# Side-chain replacements in a minibinder against a bacterial nuclease domain

The starting design was an 81-residue minibinder modelled with its first and third helices, and the loop after the third, against a bacterial Phage-Barnase-EndoU-ColicinE5/D-RelE like nuclease 2 domain-containing protein. All structures and outcomes reflect a computed view of the interface, not laboratory measurements.

Target sequence: MGAKRGAGAFVEIGVNRQLPSSRWYIEGDMKLATDYRGVSIRITYERLAHIIEHPELSDMEPAIMETLNNPEEVRRSQSDDKAFLYYRFLRATPAGDKYLCAVVKEGGVDAFLLTAYLTDKIKKSEMVWKKK

Starting design: QEKEKEMKELEDELFSIADKVGYKKADKKSAKKLRKLAKEYIKKGFPSSDLYDVLIILKVYDNPDDLVIEMIKILEEILKQ

This is the structural model for those sequences.
């Protein structure tokens, strides 16, 4: 229980939580995804909830996690040198065959998910990693 | 605590506007609201890094129309000051 310092320190273990607790998922309102490098990516419940409100992404939380863990390529954002675009091609989404783009910000002590969306295009910015 | 709660509420509204752009649900009222919220965020001393994050989101979407371009300019002007 309680806040943790630094990246990867956001693992929510309800050691001191009272039962039942609607506030349990406020303290557990973030998830840690492990990306292709083994780096922990923080995903807050609020950010994820906003992303999946989009009808075409409503069931896409597993795909977001998979895109972070096993992207086909990662590119640096043209608008911010600490933001990165993780791409994975998905078949048969509600919008058809699309890339999922997960946008990660690497700031200070941790990395976190800014947003995700479906797209036909991979941005032509600097490639920082590509799956062989 | 009360300031942190207020910050989180403004932050949520700012990112909600950015999400509406991705869903093609934003309109001119969204742009006016973005300006008001971003100015309030700065005035209250909240971290401008959050506004840069909103800007990143606005810039990643495909085929920006005039409204999105306007919203990007709004944030760039506010952050320039």
């Amino acid at each position: 229980m309680g806040a943790k310092r630094g990246a990867g320190a956001f693992v929510e273990i309800g050691v001191n939580r009272q039962l039942p607790s609607s506030r349990w998922y406020i303290e557990g309102d973030m998830k840690l995804a492990t990306d292709y490098r083994g780096v922990s990516i923080r995903i807050t419940y609020e950010r994820l909830a906003h992303i999946i409100e989009h009808p075409e992404l409503s069931d896409m939380e597993p795909a977001i996690m998979e895109t972070l863990n096993n992207p086909e390529e990662v590119r640096r954002s043209q608008s911010d040198d600490k933001a990165f675009l993780y791409y994975r091609f998905l078949r048969a989404t509600p919008a058809g065959d699309k890339y999922l783009c997960a946008v990660v910000k690497e700031g200070g002590v941790d990395a976190f998910l800014l947003t995700a969306y479906l797209t036909d295009k991979i941005k032509k910015s600097e490639m920082v990693w590509k799956k062989k | 605590q009360e300031k942190e709660k207020e910050m989180k509420e403004l932050e949520d509204e700012l990112f909600s506007i950015a999400d509406k752009v991705g869903y093609k649900k934003a309109d001119k009222k969204s742009a006016k609201k973005l300006r008001k919220l971003a100015k309030e965020y700065i005035k209250k001393g909240f971290p401008s890094s959050d506004l840069y994050d909103v800007l990143i989101i606005l810039k990643v979407y495909d085929n920006p129309d005039d409204l999105v371009i306007e919203m990007i300019k709004i944030l760039e002007e506010i952050l320039k000051q």

Binder helix 1 lay along the target helix bearing Arg47, His50 and Ile51. Helix 3 and the following loop covered the target strands carrying Val103, Lys105, Leu114 and Tyr117. Every replacement was made in the binder, and each mutant was built on and compared with the reference, the best design up to that point.

## Tyrosine in place of Val60, aspartate in place of Tyr61

Val60 rested on target Val103 and Tyr117, with backbone hydrogen bonds to Tyr117 and Lys123; Tyr61 also met target Tyr117. The replacements were predicted to be strongly detrimental to binding. No reliable pose emerged, perhaps reflecting crowding at position 60, loss of the neighbouring ring, or both.

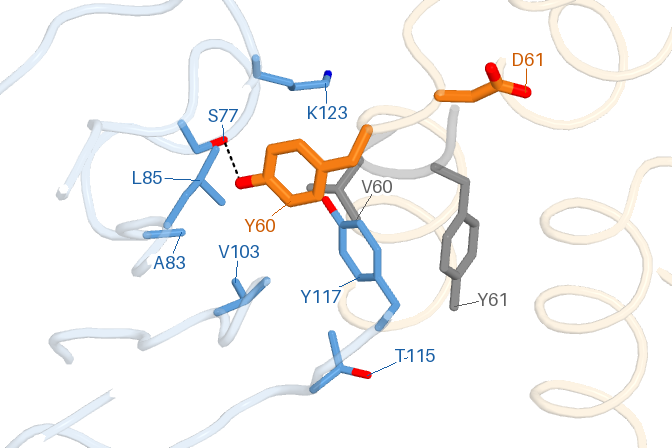
Tyr60 and Asp61 (orange) replace valine and tyrosine (gray) near target Val103, Tyr117 and Lys123 (blue). The close-ups each come from a single predicted structure, whose polar contacts are dashed; the text follows the consensus of the predictions, so the two can differ.

## Serine in place of Asp65

Loop residue Asp65 had no persistent target contact. For the mutant, predicted association was favored, and it became the reference. Ser65 made no lasting contact either, so the contacts did not explain the gain.

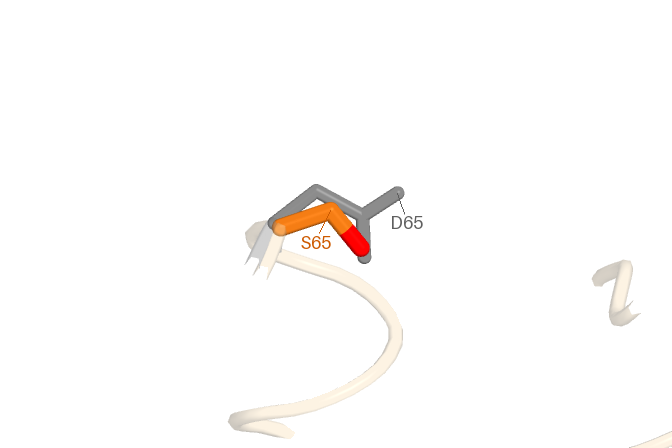
Serine in place of Asp65, with no target residue close enough to draw.

## Lysine in place of Tyr23, tyrosine in place of Asn63

Tyr23, in helix 1, hydrogen-bonded to the target's Ile51 backbone and leaned on His54; loop residue Asn63 grazed target Lys121. The predicted consequence was greatly weakened binding. The mutant could not be placed with confidence. Losing the Tyr23 contacts was a plausible cause, although neither replacement was tested alone.

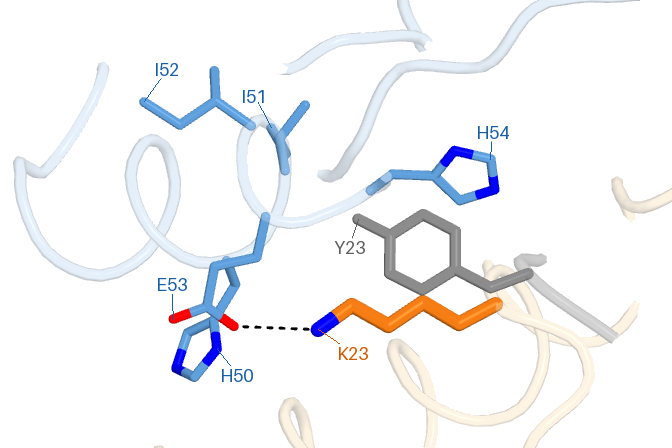
Lysine in place of Tyr23, near target Ile51 and His54.

## Phenylalanine in place of Tyr23, valine in place of Ile56

Tyr23 engaged target Ile51 and His54, while Ile56, in helix 3, sat among target Asp80, Ala83, Lys105 and Leu114. With these replacements, binding was expected to be poorer. Phe23 touched target His54 and Leu57 but lacked the hydrogen-bonding hydroxyl. Val56 reached only Asp80 and Leu114, and binder Asp53 approached the like-charged target Asp80. Each change could have contributed.

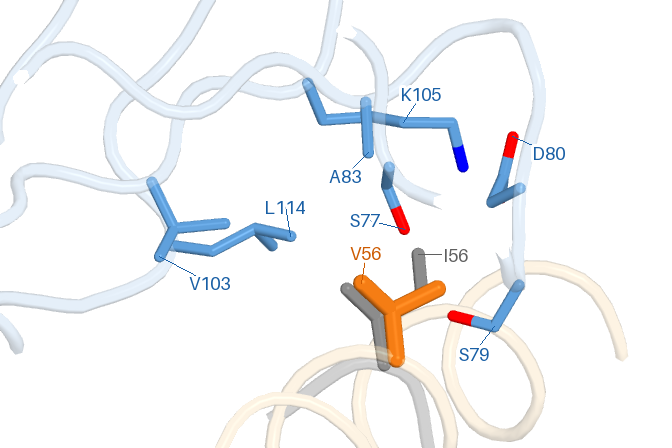
Valine in place of Ile56, near target Asp80, Ala83 and Leu114.

## Tyrosine in place of Phe15, valine in place of Asp19

Both helix 1 residues engaged target Arg47, Phe15 through packing and Asp19 through a salt bridge. The prediction was a much worse binder. No dependable pose was found, possibly because both interactions with the arginine were disturbed together.

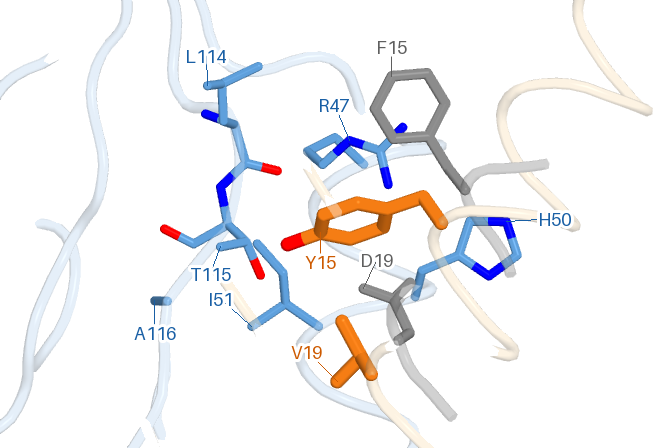
Tyr15 and Val19 replacements, overlaid on the earlier pose near target Arg47 and His50.

## Leucine in place of both Ile56 and Tyr61

Ile56 contacted target Asp80, Ala83, Lys105 and Leu114, and Tyr61 lay against target Tyr117. With both leucines present, modelled binding appeared diminished. Leu56 missed Lys105, Leu61 only brushed target Lys123, and binder Val60 left target Val103. A new salt bridge from binder Asp62 to Lys123 apparently did not offset the looser packing.

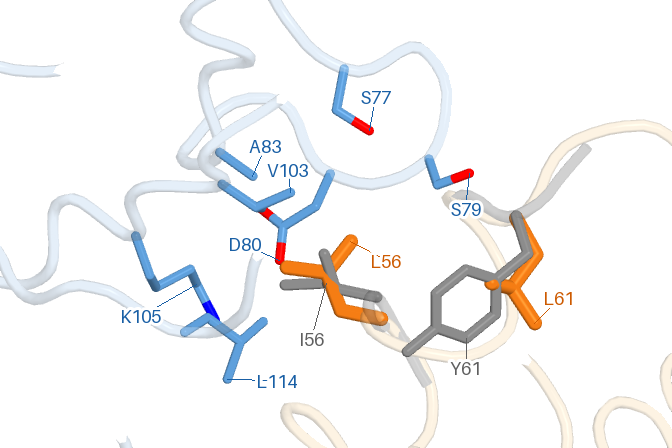
Leucine in place of Ile56 and Tyr61, with target Asp80, Lys105 and Leu114.

## Phenylalanine in place of Asp53, glutamate in place of Val60

Asp53, in helix 3, formed a salt bridge with target Lys105 and touched Phe112 and Leu114; Val60 met target Leu85, Val103 and Tyr117. The pair was predicted to be detrimental to binding. Phe53 kept its neighbours but lost the salt bridge. Glu60 hydrogen-bonded to target Ser77 and Ser79 and paired with Lys123, but no longer packed against Tyr117. The polar gains seemingly fell short of these losses.

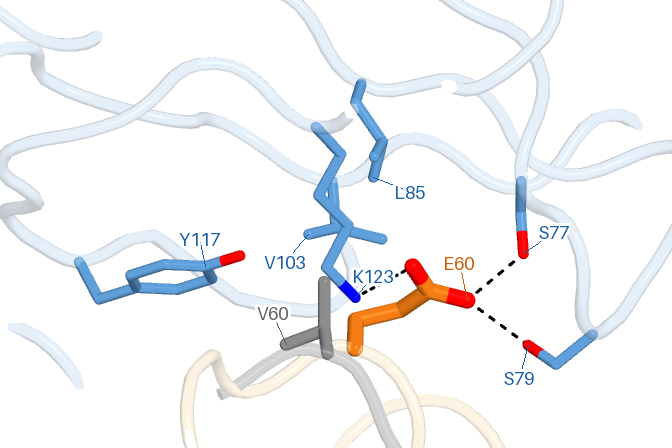
Glutamate in place of Val60, near target Ser77, Ser79 and Lys123.

## Glutamine in place of Val60, serine in place of Asn63

Val60 occupied the target's Leu85, Val103 and Tyr117 patch, and Asn63 skimmed target Lys121. For this mutant, computed association was strongly disfavored. Gln60 retained the valine's contacts and added hydrogen bonds to target Ser77 and Ser79, while Ser63 had no stable partner. The contacts did not explain so large a loss, though partly burying an amide may have been costly.

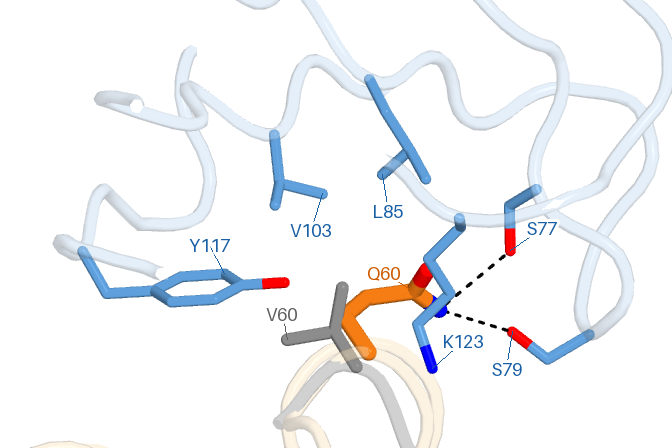
Glutamine in place of Val60, near target Leu85, Val103 and Tyr117.

## Isoleucine in place of Tyr61

The Tyr61 ring rested against target Tyr117. The expected consequence of replacing it was much weaker binding. Ile61 made no sustained contact, and binder Val60 lost both its packing with target Val103 and its backbone hydrogen bond to Tyr117. This single replacement suggested that the ring also held its neighbour in position.

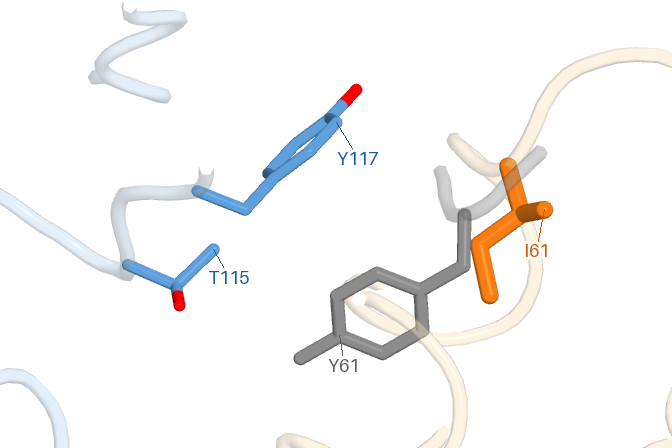
Isoleucine in place of Tyr61, near target Thr115 and Tyr117.

## Glutamine in place of Tyr23, lysine in place of Tyr61

Tyr23 contacted target Ile51 and His54, and Tyr61 contacted target Tyr117. With both replaced, binding was predicted to be far poorer. Gln23 kept only His54, and Lys61 scarcely reached target Tyr117 and Lys123. Binder Asp19 and Val60 also parted from target Arg47 and Val103, respectively. Flexible polar chains were probably poor substitutes for the rings.

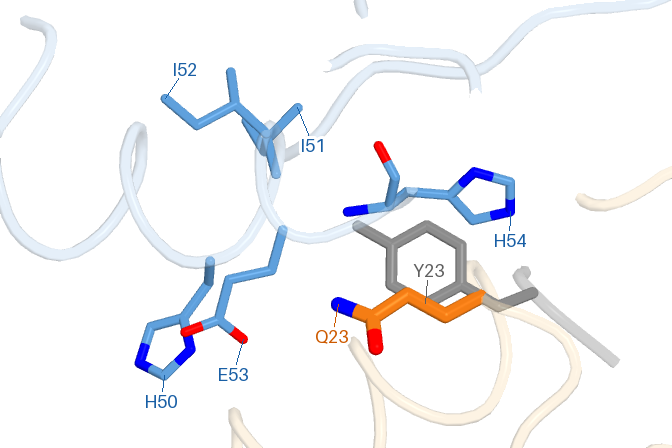
Glutamine in place of Tyr23, near target Ile51 and His54.

## Tyrosine in place of Asp62

Loop residue Asp62 hydrogen-bonded to target Thr119. Tyrosine gave a much worse predicted binder. Its placement was uncertain, and the bulky ring may have been unable to reproduce the short carboxylate's hydrogen bond.

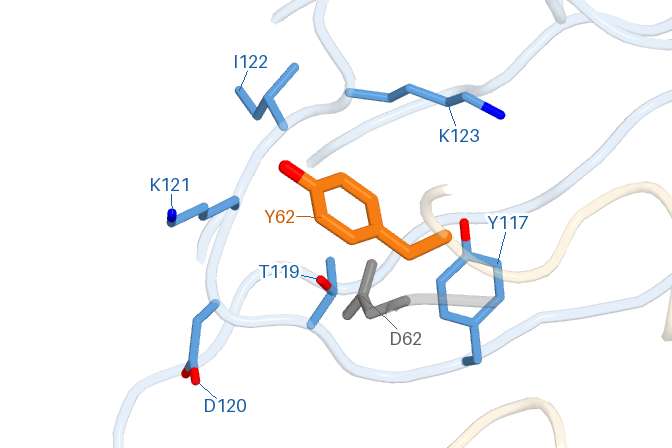
Tyrosine in place of Asp62, near target Thr119 and Lys123.

## Lysine in place of Tyr23, valine in place of Ile56

Tyr23 met target Ile51 and His54, and Ile56 spanned target Asp80, Ala83, Lys105 and Leu114. In the presence of these replacements, computed binding appeared greatly diminished. Lys23 formed a salt bridge with target Glu53 and a hydrogen bond to the His50 backbone. However, Val56 touched only Asp80, which binder Asp53 again approached. Lost packing and charge repulsion may have outweighed the new bonds.

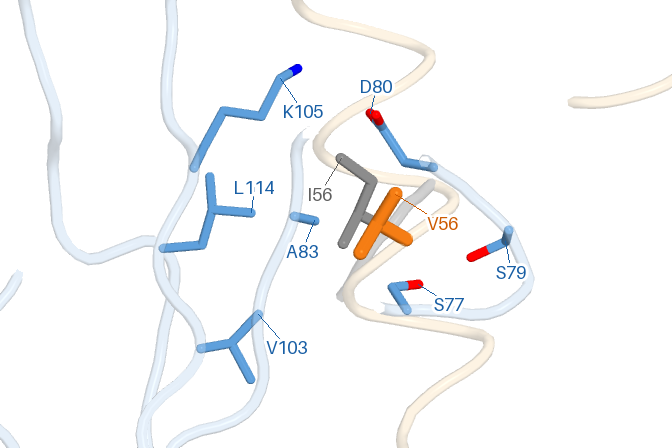
Valine in place of Ile56, near target Asp80, Lys105 and Leu114.

## Leucine in place of Tyr23, tryptophan in place of Asp53

Tyr23 bonded to the target's Ile51 backbone, and Asp53 paired with target Lys105. These replacements were expected to be highly detrimental to binding. No convincing arrangement was obtained, perhaps because both polar links were removed, although their separate roles remained unresolved.

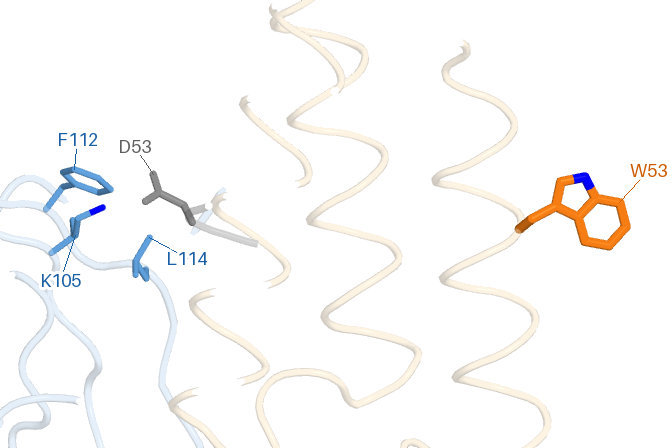
Tryptophan in place of Asp53, overlaid on the earlier pose near target Lys105, Phe112 and Leu114.

## Alanine in place of Ser16, valine in place of Ile57

Ser16, in helix 1, lightly touched target His50; Ile57, in helix 3, covered target Leu114 and Thr115. Predicted association was favored for this mutant, which became the reference. Ala16 settled against His50, Val57 kept both partners, and binder Phe15 gained contact with Leu114. The smaller side chains may together have allowed a closer fit.

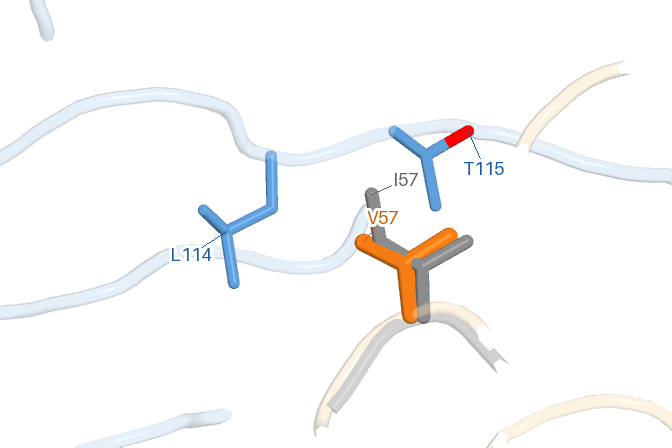
Valine in place of Ile57, near target Leu114 and Thr115.

## Tyrosine in place of Asp19

In the new reference, Asp19 hydrogen-bonded to target Thr115. The computed consequence of tyrosine was sharply weakened binding. No trustworthy pose was available, so no contacts could explain the loss.

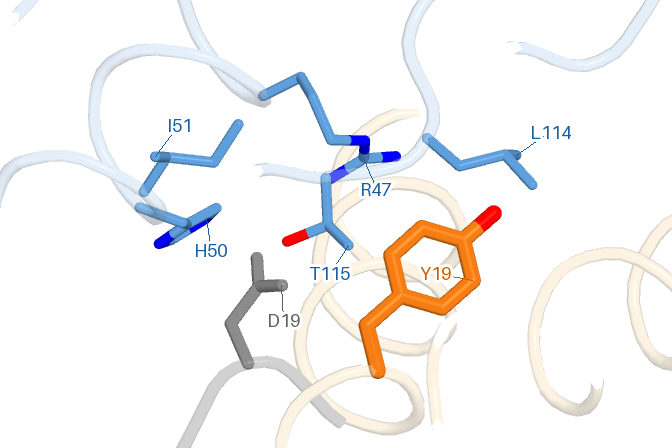
Tyrosine in place of Asp19, overlaid on the earlier pose near target Arg47 and Thr115.

## Isoleucine in place of Glu4, tyrosine in place of Asp19

Glu4, early in helix 1, had no regular target partner, while Asp19 bonded to target Thr115. With both replacements made, binding was predicted to be better, and the mutant became the reference. Ile4 lay against target Trp24. Tyr19 fitted among target Arg47, His50, Ile51 and Thr115 and hydrogen-bonded to the Leu114 backbone, while binder Tyr61 gained a hydrogen bond to Thr115. Because Tyr19 alone had fared badly, the nonpolar contact at position 4 may have steadied the helix in a position that accommodated the ring.

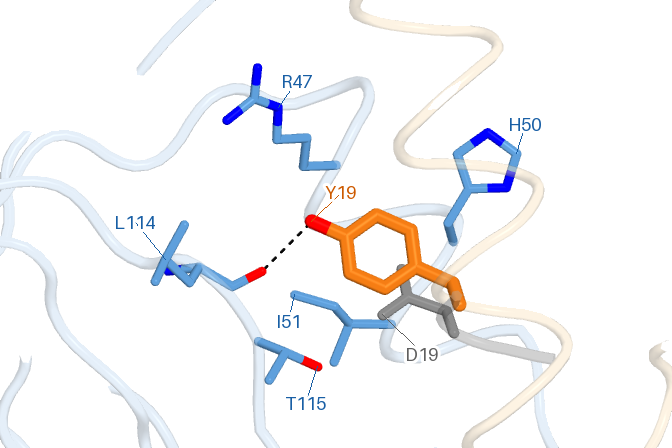
Tyrosine in place of Asp19, near target Arg47, His50 and Leu114.

## Phenylalanine in place of Tyr19, tryptophan in place of Ile56

Tyr19 bonded to the target's Leu114 backbone, and Ile56 touched target Asp80, Ala83 and Leu114. The result was a worse predicted binder. Phe19 kept the ring contacts without the hydrogen bond. Trp56 reached additional target residues, but the pose shifted, and binder Glu11, Asp12 and Ala16 lost interactions with target Arg47, Glu46 and His50, respectively. The large indole, the missing hydroxyl or both may have displaced helix 1.

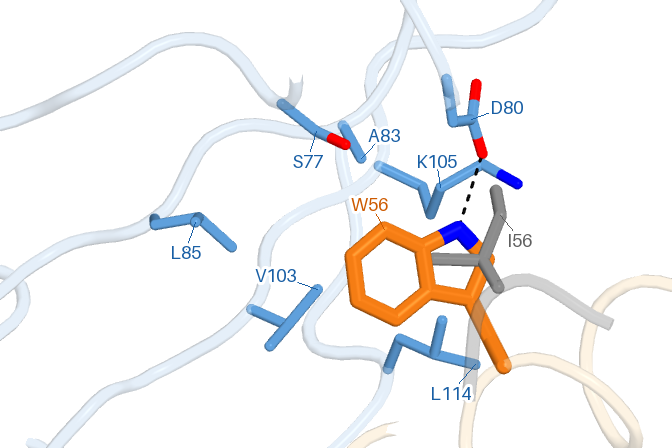
Tryptophan in place of Ile56, near target Asp80, Leu85 and Val103.

## Valine in place of Tyr19, leucine in place of Asp62

Tyr19 bridged the target's helix and strand, and Asp62 bonded to target Thr119. With these replacements present, modelled binding appeared severely diminished. No well-defined pose remained, plausibly because neither aliphatic side chain could supply the former hydrogen bonds.

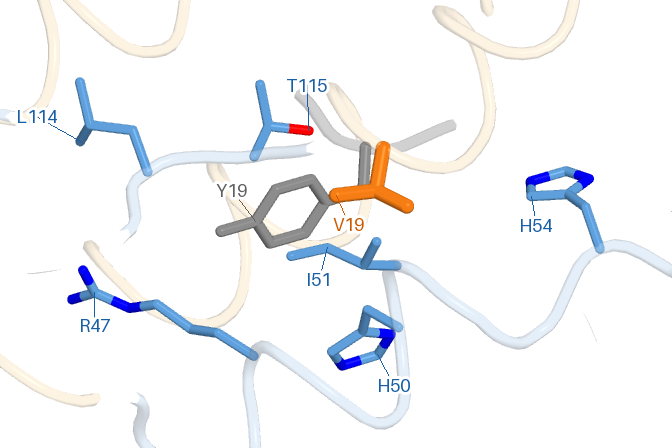
Valine in place of Tyr19, overlaid on the earlier pose near target His50, Ile51 and Thr115.

## The final design and the target's preferences

The best design carried isoleucine in place of Glu4, alanine in place of Ser16, tyrosine in place of Asp19, valine in place of Ile57 and serine in place of Asp65. Its predicted binding was far better than that of the starting design, and its interface was modelled with confidence.

Final design: QEKIKEMKELEDELFAIAYKVGYKKADKKSAKKLRKLAKEYIKKGFPSSDLYDVLIVLKVYDNPSDLVIEMIKILEEILKQ

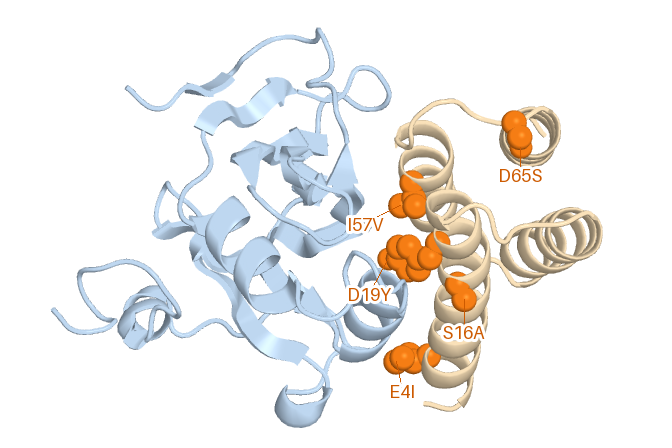
The final complex, with the target pale blue, the binder pale orange and the replaced side chains as orange spheres.

Along binder helix 1, the predictions favored nonpolar Ile4, Phe15 and Ala16 against target Trp24, Arg47 and His50, respectively, with binder Glu11 also pairing with Arg47. Tyrosines at binder positions 19 and 23 combined ring packing with hydrogen bonds to the target backbone, although Tyr19 was favored only alongside Ile4.

Against the target strands, the predictions favored an acidic binder residue 53 for target Lys105, and compact branched side chains at binder Ile56, Val57 and Val60 for the surface around target Val103 and Leu114. In the binder loop, they favored aromatic Tyr61 for target Tyr117, short polar Asp62 for target Thr119, and serine over aspartate at position 65.

The clearest changes to avoid were removing the ring at binder position 61 and introducing one at 62. Replacing Tyr23, reshaping Ile56, putting an aromatic residue at 53, or placing a larger polar residue at 60 was also disfavored, though only tested in paired replacements. Added contacts did not reliably improve predicted binding, particularly when existing ones were lost.